Researcher: The target is TsaE from Bacteroidota, an ATPase subunit of a tRNA-modifying complex, and the binder is a nanobody.

Target: MNFRAPDLPAMEEVAKQLIDLLPDDGIIVVEGEMGAGKTTLITQLCAALGVEDKVSSPTFSLVNEYRTSDDDLIFHFDLYRLEDPEEALDFGIEEYFDQGARCFIEWADRLGSYLPETHYVISIEDQEGTRSITFTKNQ

Starting binder: QVQLVESGGGLVQPGGRLRLSCAASGFTFSKFNMQWYRQSPGTERELVAAISRSGGRTDYGDSVKGRFTISRDNAKTTVYLEMNSLKPEDTATYYCSAHYVAKQYWGRGTQVTVSS

Computed backbone of the complex, before any changes:
């Protein structure tokens, strides 16, 4: 499925539509080049789920944890600083995946084979100021 | 009963050093990532340093990088913070924290005062 967002209000509407397509839990990879709008989109997705916390890219701790208005957990990973996939295992990333929560992952390619095979992909591209957003399920 | 007990705080002159310890009990220490936070009155808690389960990854806030060293001894269920070249802006209550997916335990804190 494909979406276009020429501005922030349009991206907010795309995020609401994506939430209707996503399951209540699971692994959601958010991919795109640096500056494409990955963290902005995750902020909008979290807002649509009723997160009131300030959503930002995780610090050097690799993960932020949020609560929705329904008291559900969301895990937001930014793996940009991950140098070796085995550091993620030492951090305990598999336990996060096992919680039955939504996991939004930026830079998930850094996980290599430790990324679960069953996941969703949201791709965001900047096309001359308009964001092109695609949604797929990975097998 | 989960406990995290910090010790080693105190009053020190600028340029001095301190070593904080945090003794843990009541949970499987080796499964938890460990952190040190600090907080001054009227501010939010600030993540200072973090260490992975095995100690294979350590990370530091920009204001303390190069001066502070986090370490852990899983056999003694203890995490440490070696603080060198202390500055007045390092004055804060330091909290030990243990984190394992959605579970976070906190110590009561130990006061560090760097007096100029």

What is the site like?

Modeller: Acidic target residues, including E65, E87, D90 and E95, lie among hydrophobic ones such as F60, L62, F75, F91 and Y96. Numbering is sequential along each chain, not by an antibody scheme. All structures and binding changes here are computed, and none is confirmed by measurement.

Researcher: The first trial combines R53→H and H99→G. The binder's R53, in CDR2, rests on target D90 and forms a salt bridge with E95; its H99, in CDR3, hydrogen-bonds to target E65 and Y96. What would happen to binding?

Modeller: It is predicted to weaken, and no reliable pose emerges. Losing either set of polar contacts could be responsible.

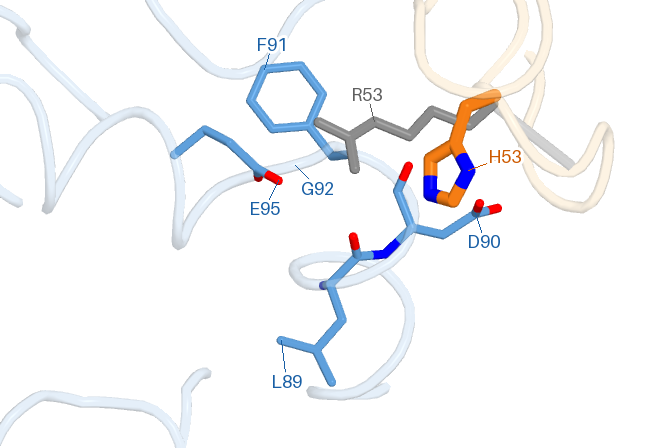
R53→H laid onto the earlier pose near target D90 and E95, with the old side chain gray, the new one orange and target residues blue. These views use one predicted model apiece and draw its polar contacts as dashes; the description keeps to bonds found in a majority of the models.

Researcher: In CDR3, Y100 lies against target E95, and V101 against F75, E95, Y96 and Q99. Would you anticipate weaker binding with Y100→P and V101→D?

Modeller: Yes, weaker binding is anticipated, with no dependable placement. Proline may distort the loop, or aspartate may be repelled by target E95.

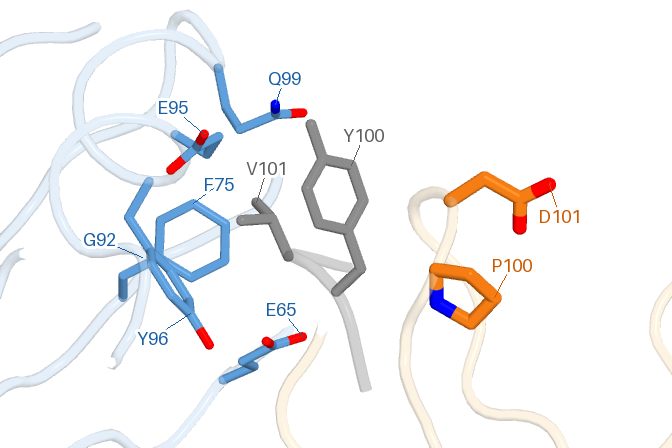
Y100→P and V101→D laid onto the earlier pose near target F75, E95 and Y96.

Researcher: R57, in CDR2, touches target L62 and pairs with E87. Is R57→D a poorer binder?

Modeller: Yes, it is predicted to be poorer, and its position is uncertain. Reversing the charge probably turns attraction to target E87 into repulsion.

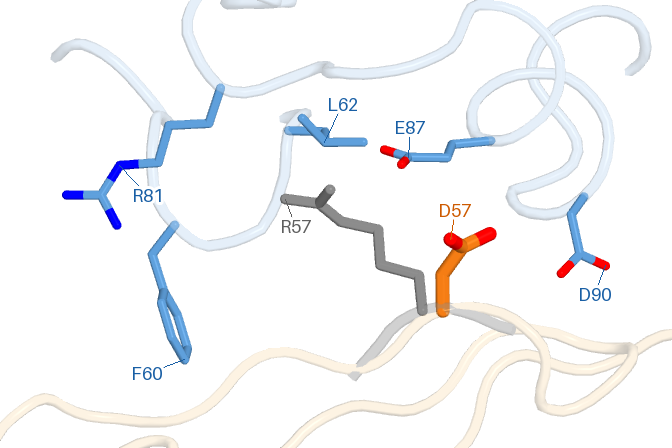
R57→D with target L62, E87 and D90.

Researcher: In CDR2, S52 hydrogen-bonds to target D90, which R53 also touches while pairing with E95. What affinity change is expected from S52→P with R53→Y?

Modeller: A decrease is expected, without a convincing pose. Proline cannot donate a hydrogen bond and tyrosine has no positive charge, so either might be responsible.

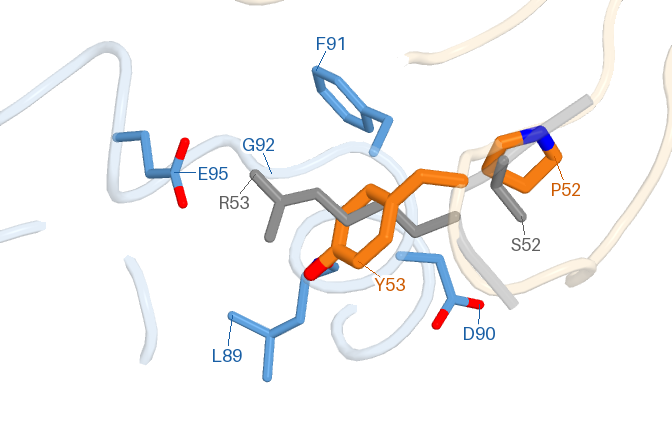
S52→P and R53→Y with target D90, F91 and E95.

Researcher: N33, in CDR1, rests on target F91 and hydrogen-bonds to its backbone, while V101 sits by F75 and Y96. Would N33→T with V101→Q bind more or less avidly?

Modeller: Less avidly, by prediction, and the complex is poorly defined. Threonine may fall short of that backbone, or glutamine may fit the valine's place badly.

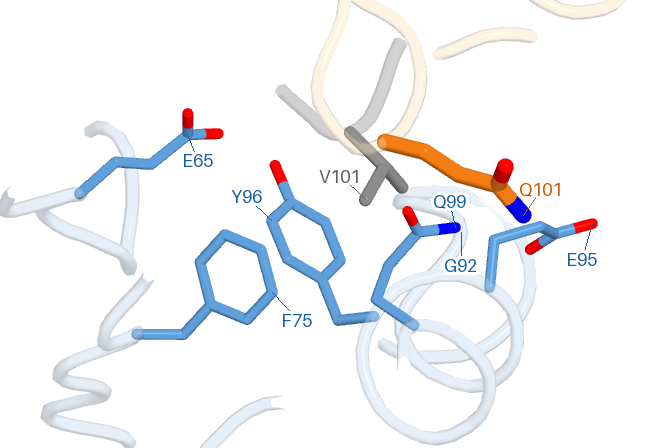
V101→Q laid onto the earlier pose near target F75, Y96 and Q99.

Researcher: S54, in CDR2, hydrogen-bonds to target D90 through both backbone and side chain, and R57 pairs with E87. Suppose we introduce S54→N and R57→Q?

Modeller: Little change is predicted, so the start remains the best design so far. The pose shifts: N54 still hydrogen-bonds to target D90, while Q57 rests on F60 and bonds to D90 through its backbone. These contacts may offset the lost salt bridge.

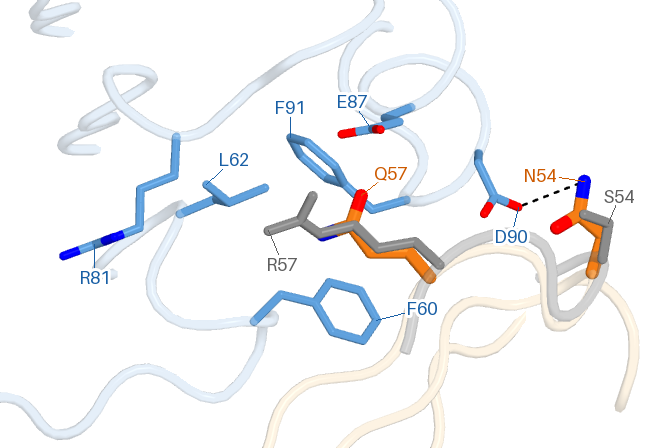
S54→N and R57→Q with target F60, E87 and D90.

Researcher: Would you anticipate weaker binding from V101→A alone, given the valine's contacts with target F75, E95, Y96 and Q99?

Modeller: Yes, the prediction is weaker binding and no trustworthy pose. Alanine is probably too small to fill that space.

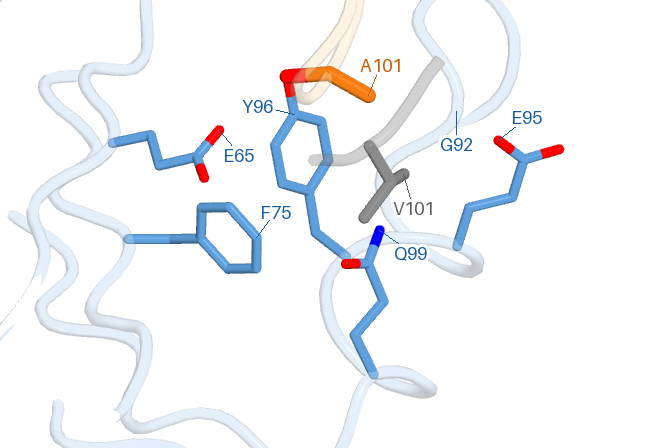
V101→A with target F75, E95, Y96 and Q99.

Researcher: Is V101→T, amid those same target residues, a poorer binder?

Modeller: No, it is modelled as about equivalent, and is not carried forward. T101 loses target F75 but keeps E95, Y96 and Q99, adding a backbone hydrogen bond to Y96. Elsewhere, binder E44 pairs with target K54, while binder H99 and A102 lose their bonds to E65. Threonine shares valine's branched shape, which may be what matters.

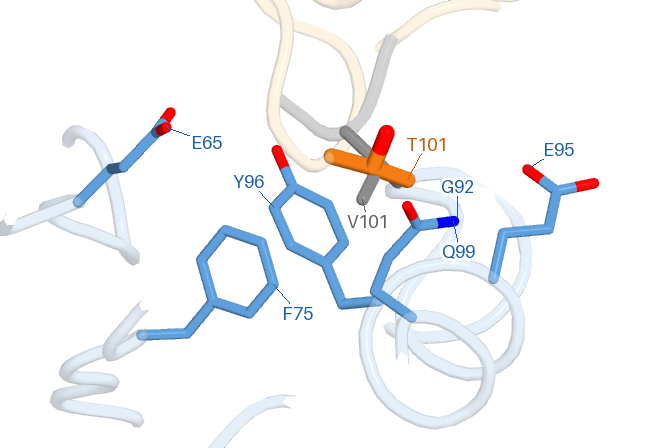
V101→T with target F75, E95, Y96 and Q99.

Researcher: S52 hydrogen-bonds to target D90, which G56, also in CDR2, only grazes. What is expected of affinity with S52→N and G56→N?

Modeller: A predicted decrease, with no settled pose. Asparagine may be too large to reproduce the serine's bond, though the two edits cannot be separated.

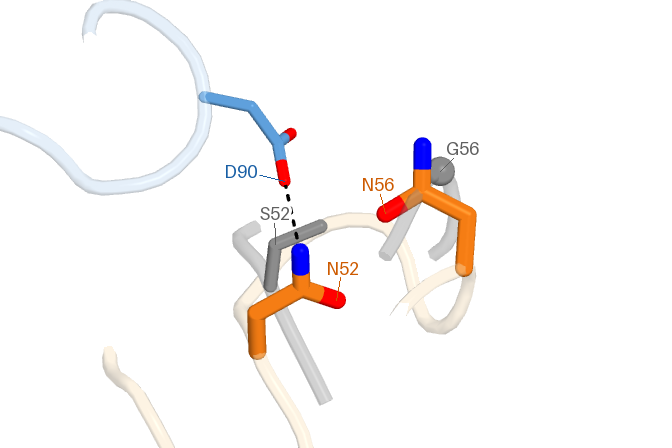
S52→N and G56→N with target D90.

Researcher: Does R53→H alone, replacing the arginine against target D90 and E95, bind more or less avidly?

Modeller: Less avidly in the prediction, again without a reliable pose. Histidine is shorter and mostly uncharged, so it probably cannot keep the salt bridge. This edit could account for the first trial's result by itself.

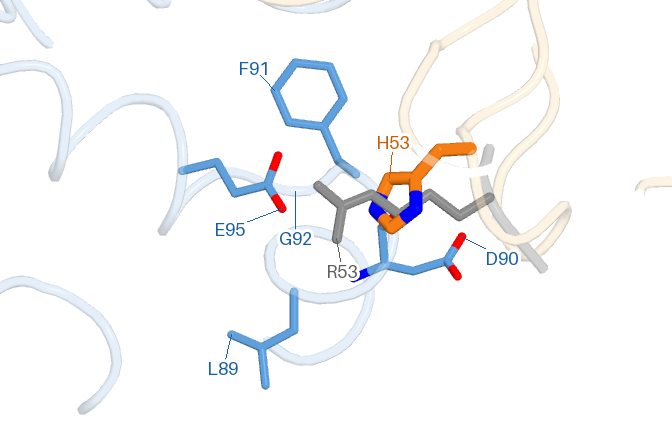
R53→H with target D90, F91 and E95.

Researcher: D59, in CDR2, lies against target F60. What would D59→E do?

Modeller: Predicted binding hardly changes, so the start stays. E59 keeps target F60 and reaches R81 for a salt bridge. Binder Y100 gains a hydrogen bond to target E95, while binder R53 loses its packing on D90. The new charge pair may be too exposed to add much.

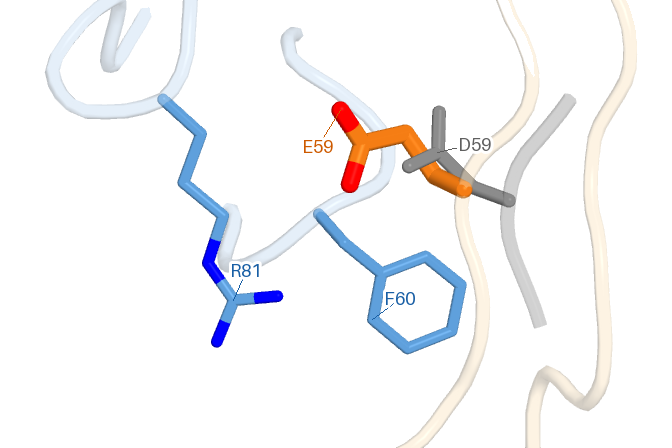
D59→E with target F60 and R81.

Researcher: R57 touches target L62 and pairs with E87; A102, in CDR3, bonds through its backbone to target E65. Would you anticipate weaker binding with R57→L and A102→T?

Modeller: No, far better binding is anticipated, and this becomes the best design so far. L57 rests against target E87, and T102 against E65, L73 and F75. Added nonpolar contact plausibly outweighs the lost salt bridge and hydrogen bonds to E65, including binder H99's. Neither edit can be credited alone.

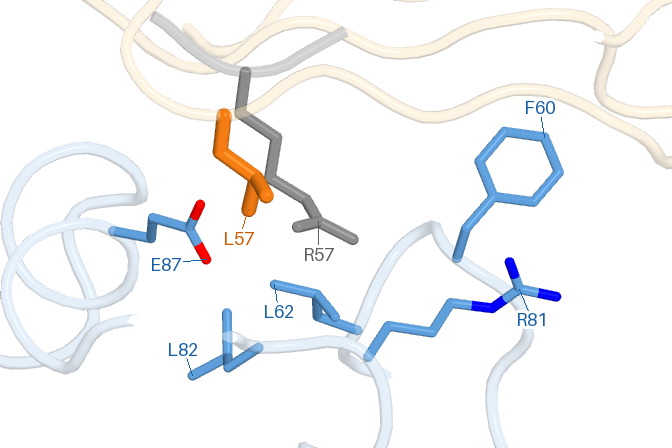
R57→L with target L62, L82 and E87.

Researcher: In that design, Y100 touches and hydrogen-bonds to target E95, and V101 still contacts F75, E95, Y96 and Q99. Do Y100→Q and V101→A make a poorer binder?

Modeller: Yes, far poorer by prediction, with no credible placement. Both edits shrink side chains, probably stripping packing from CDR3.

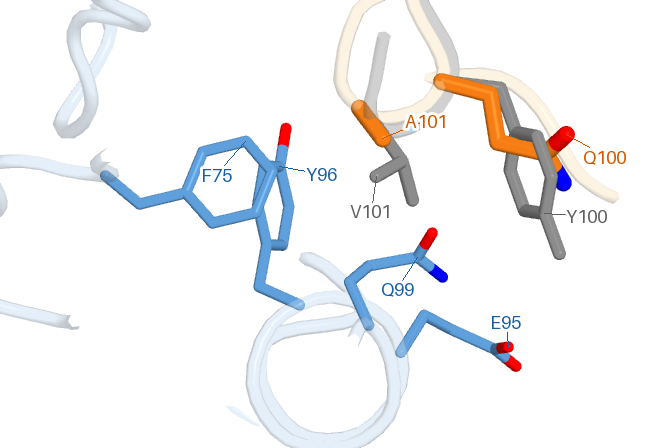
Y100→Q and V101→A laid onto the earlier pose near target F75, E95 and Y96.

Researcher: What affinity change is expected from Y100→Q alone, replacing the ring against target E95?

Modeller: A large decrease is expected, and the pose is again uncertain. Glutamine can hydrogen-bond too, so the aromatic ring seems to matter, perhaps for packing or loop shape.

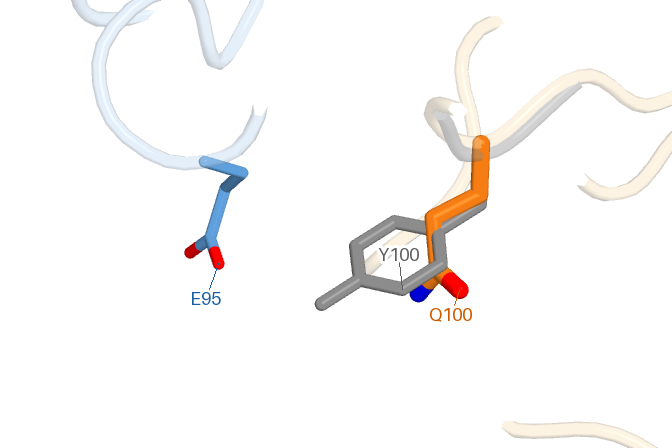
Y100→Q laid onto the earlier pose beside target E95.

Researcher: S52 and S54 both hydrogen-bond to target D90. Would S52→E with S54→Y bind more or less avidly than the best design so far?

Modeller: Far less avidly, as modelled, with no dependable pose. Glutamate may repel target D90, and tyrosine may crowd the loop around it.

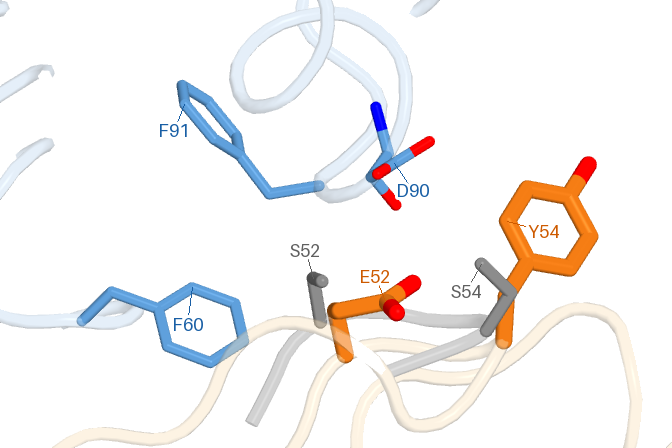
S52→E and S54→Y with target F60, D90 and F91.

Researcher: G56 now makes a backbone hydrogen bond to target D90. Suppose we introduce G56→L?

Modeller: Binding is predicted to improve, and the edit is kept. L56 retains that bond and lies against target E86 and D90. Binder R53 regains packing on D90 but loses hydrogen bonds to the backbone of target L89 and D90. Leucine probably helps by covering surface that glycine leaves bare.

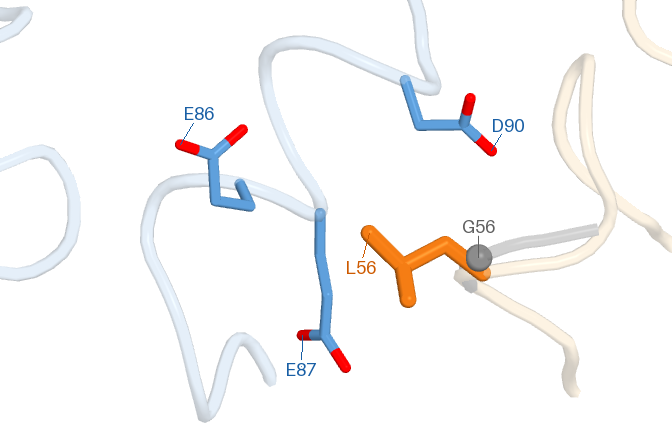
G56→L with target E86, E87 and D90.

Researcher: Which design is best overall?

Modeller: The one carrying G56→L, R57→L and A102→T. It is predicted to bind far better than the start, with moderate confidence in its interface.

Final binder: QVQLVESGGGLVQPGGRLRLSCAASGFTFSKFNMQWYRQSPGTERELVAAISRSGLLTDYGDSVKGRFTISRDNAKTTVYLEMNSLKPEDTATYYCSAHYVTKQYWGRGTQVTVSS

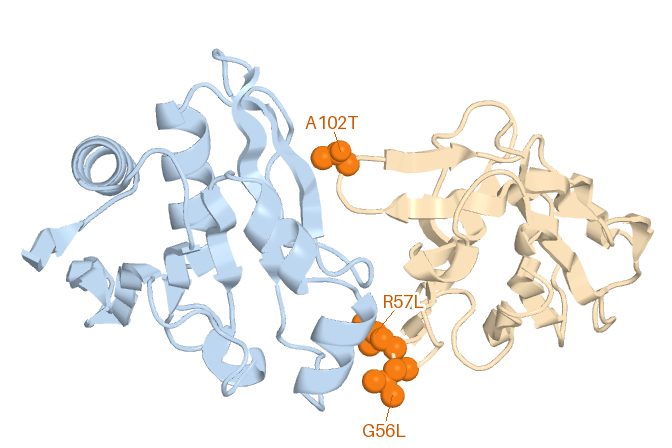
The final complex, with the target pale blue, the binder pale orange and the changed side chains as orange spheres.

Researcher: What does this target want from a binder?

Modeller: The predictions favor surrounding target D90 with hydrogen-bond donors from CDR2, including serines at binder positions 52 and 54, and keeping arginine at 53 for target E95. In CDR3 they favor tyrosine at 100 and a small branched residue, valine or threonine, at 101. Binder N33 on target F91 and an acid at 59 near target F60 and R81 also contribute contacts.

Despite the site's acidity, the predicted gains come with added packing: leucine at binder 56 against target E86 and D90, and, tested only together, leucine at 57 against L62, L82 and E87 with threonine at 102 against E65, L73 and F75.

They disfavor aspartate at binder 57, histidine at 53, glutamine at 100 and alanine at 101. Every variant replacing S52 also fares worse, though always alongside another edit.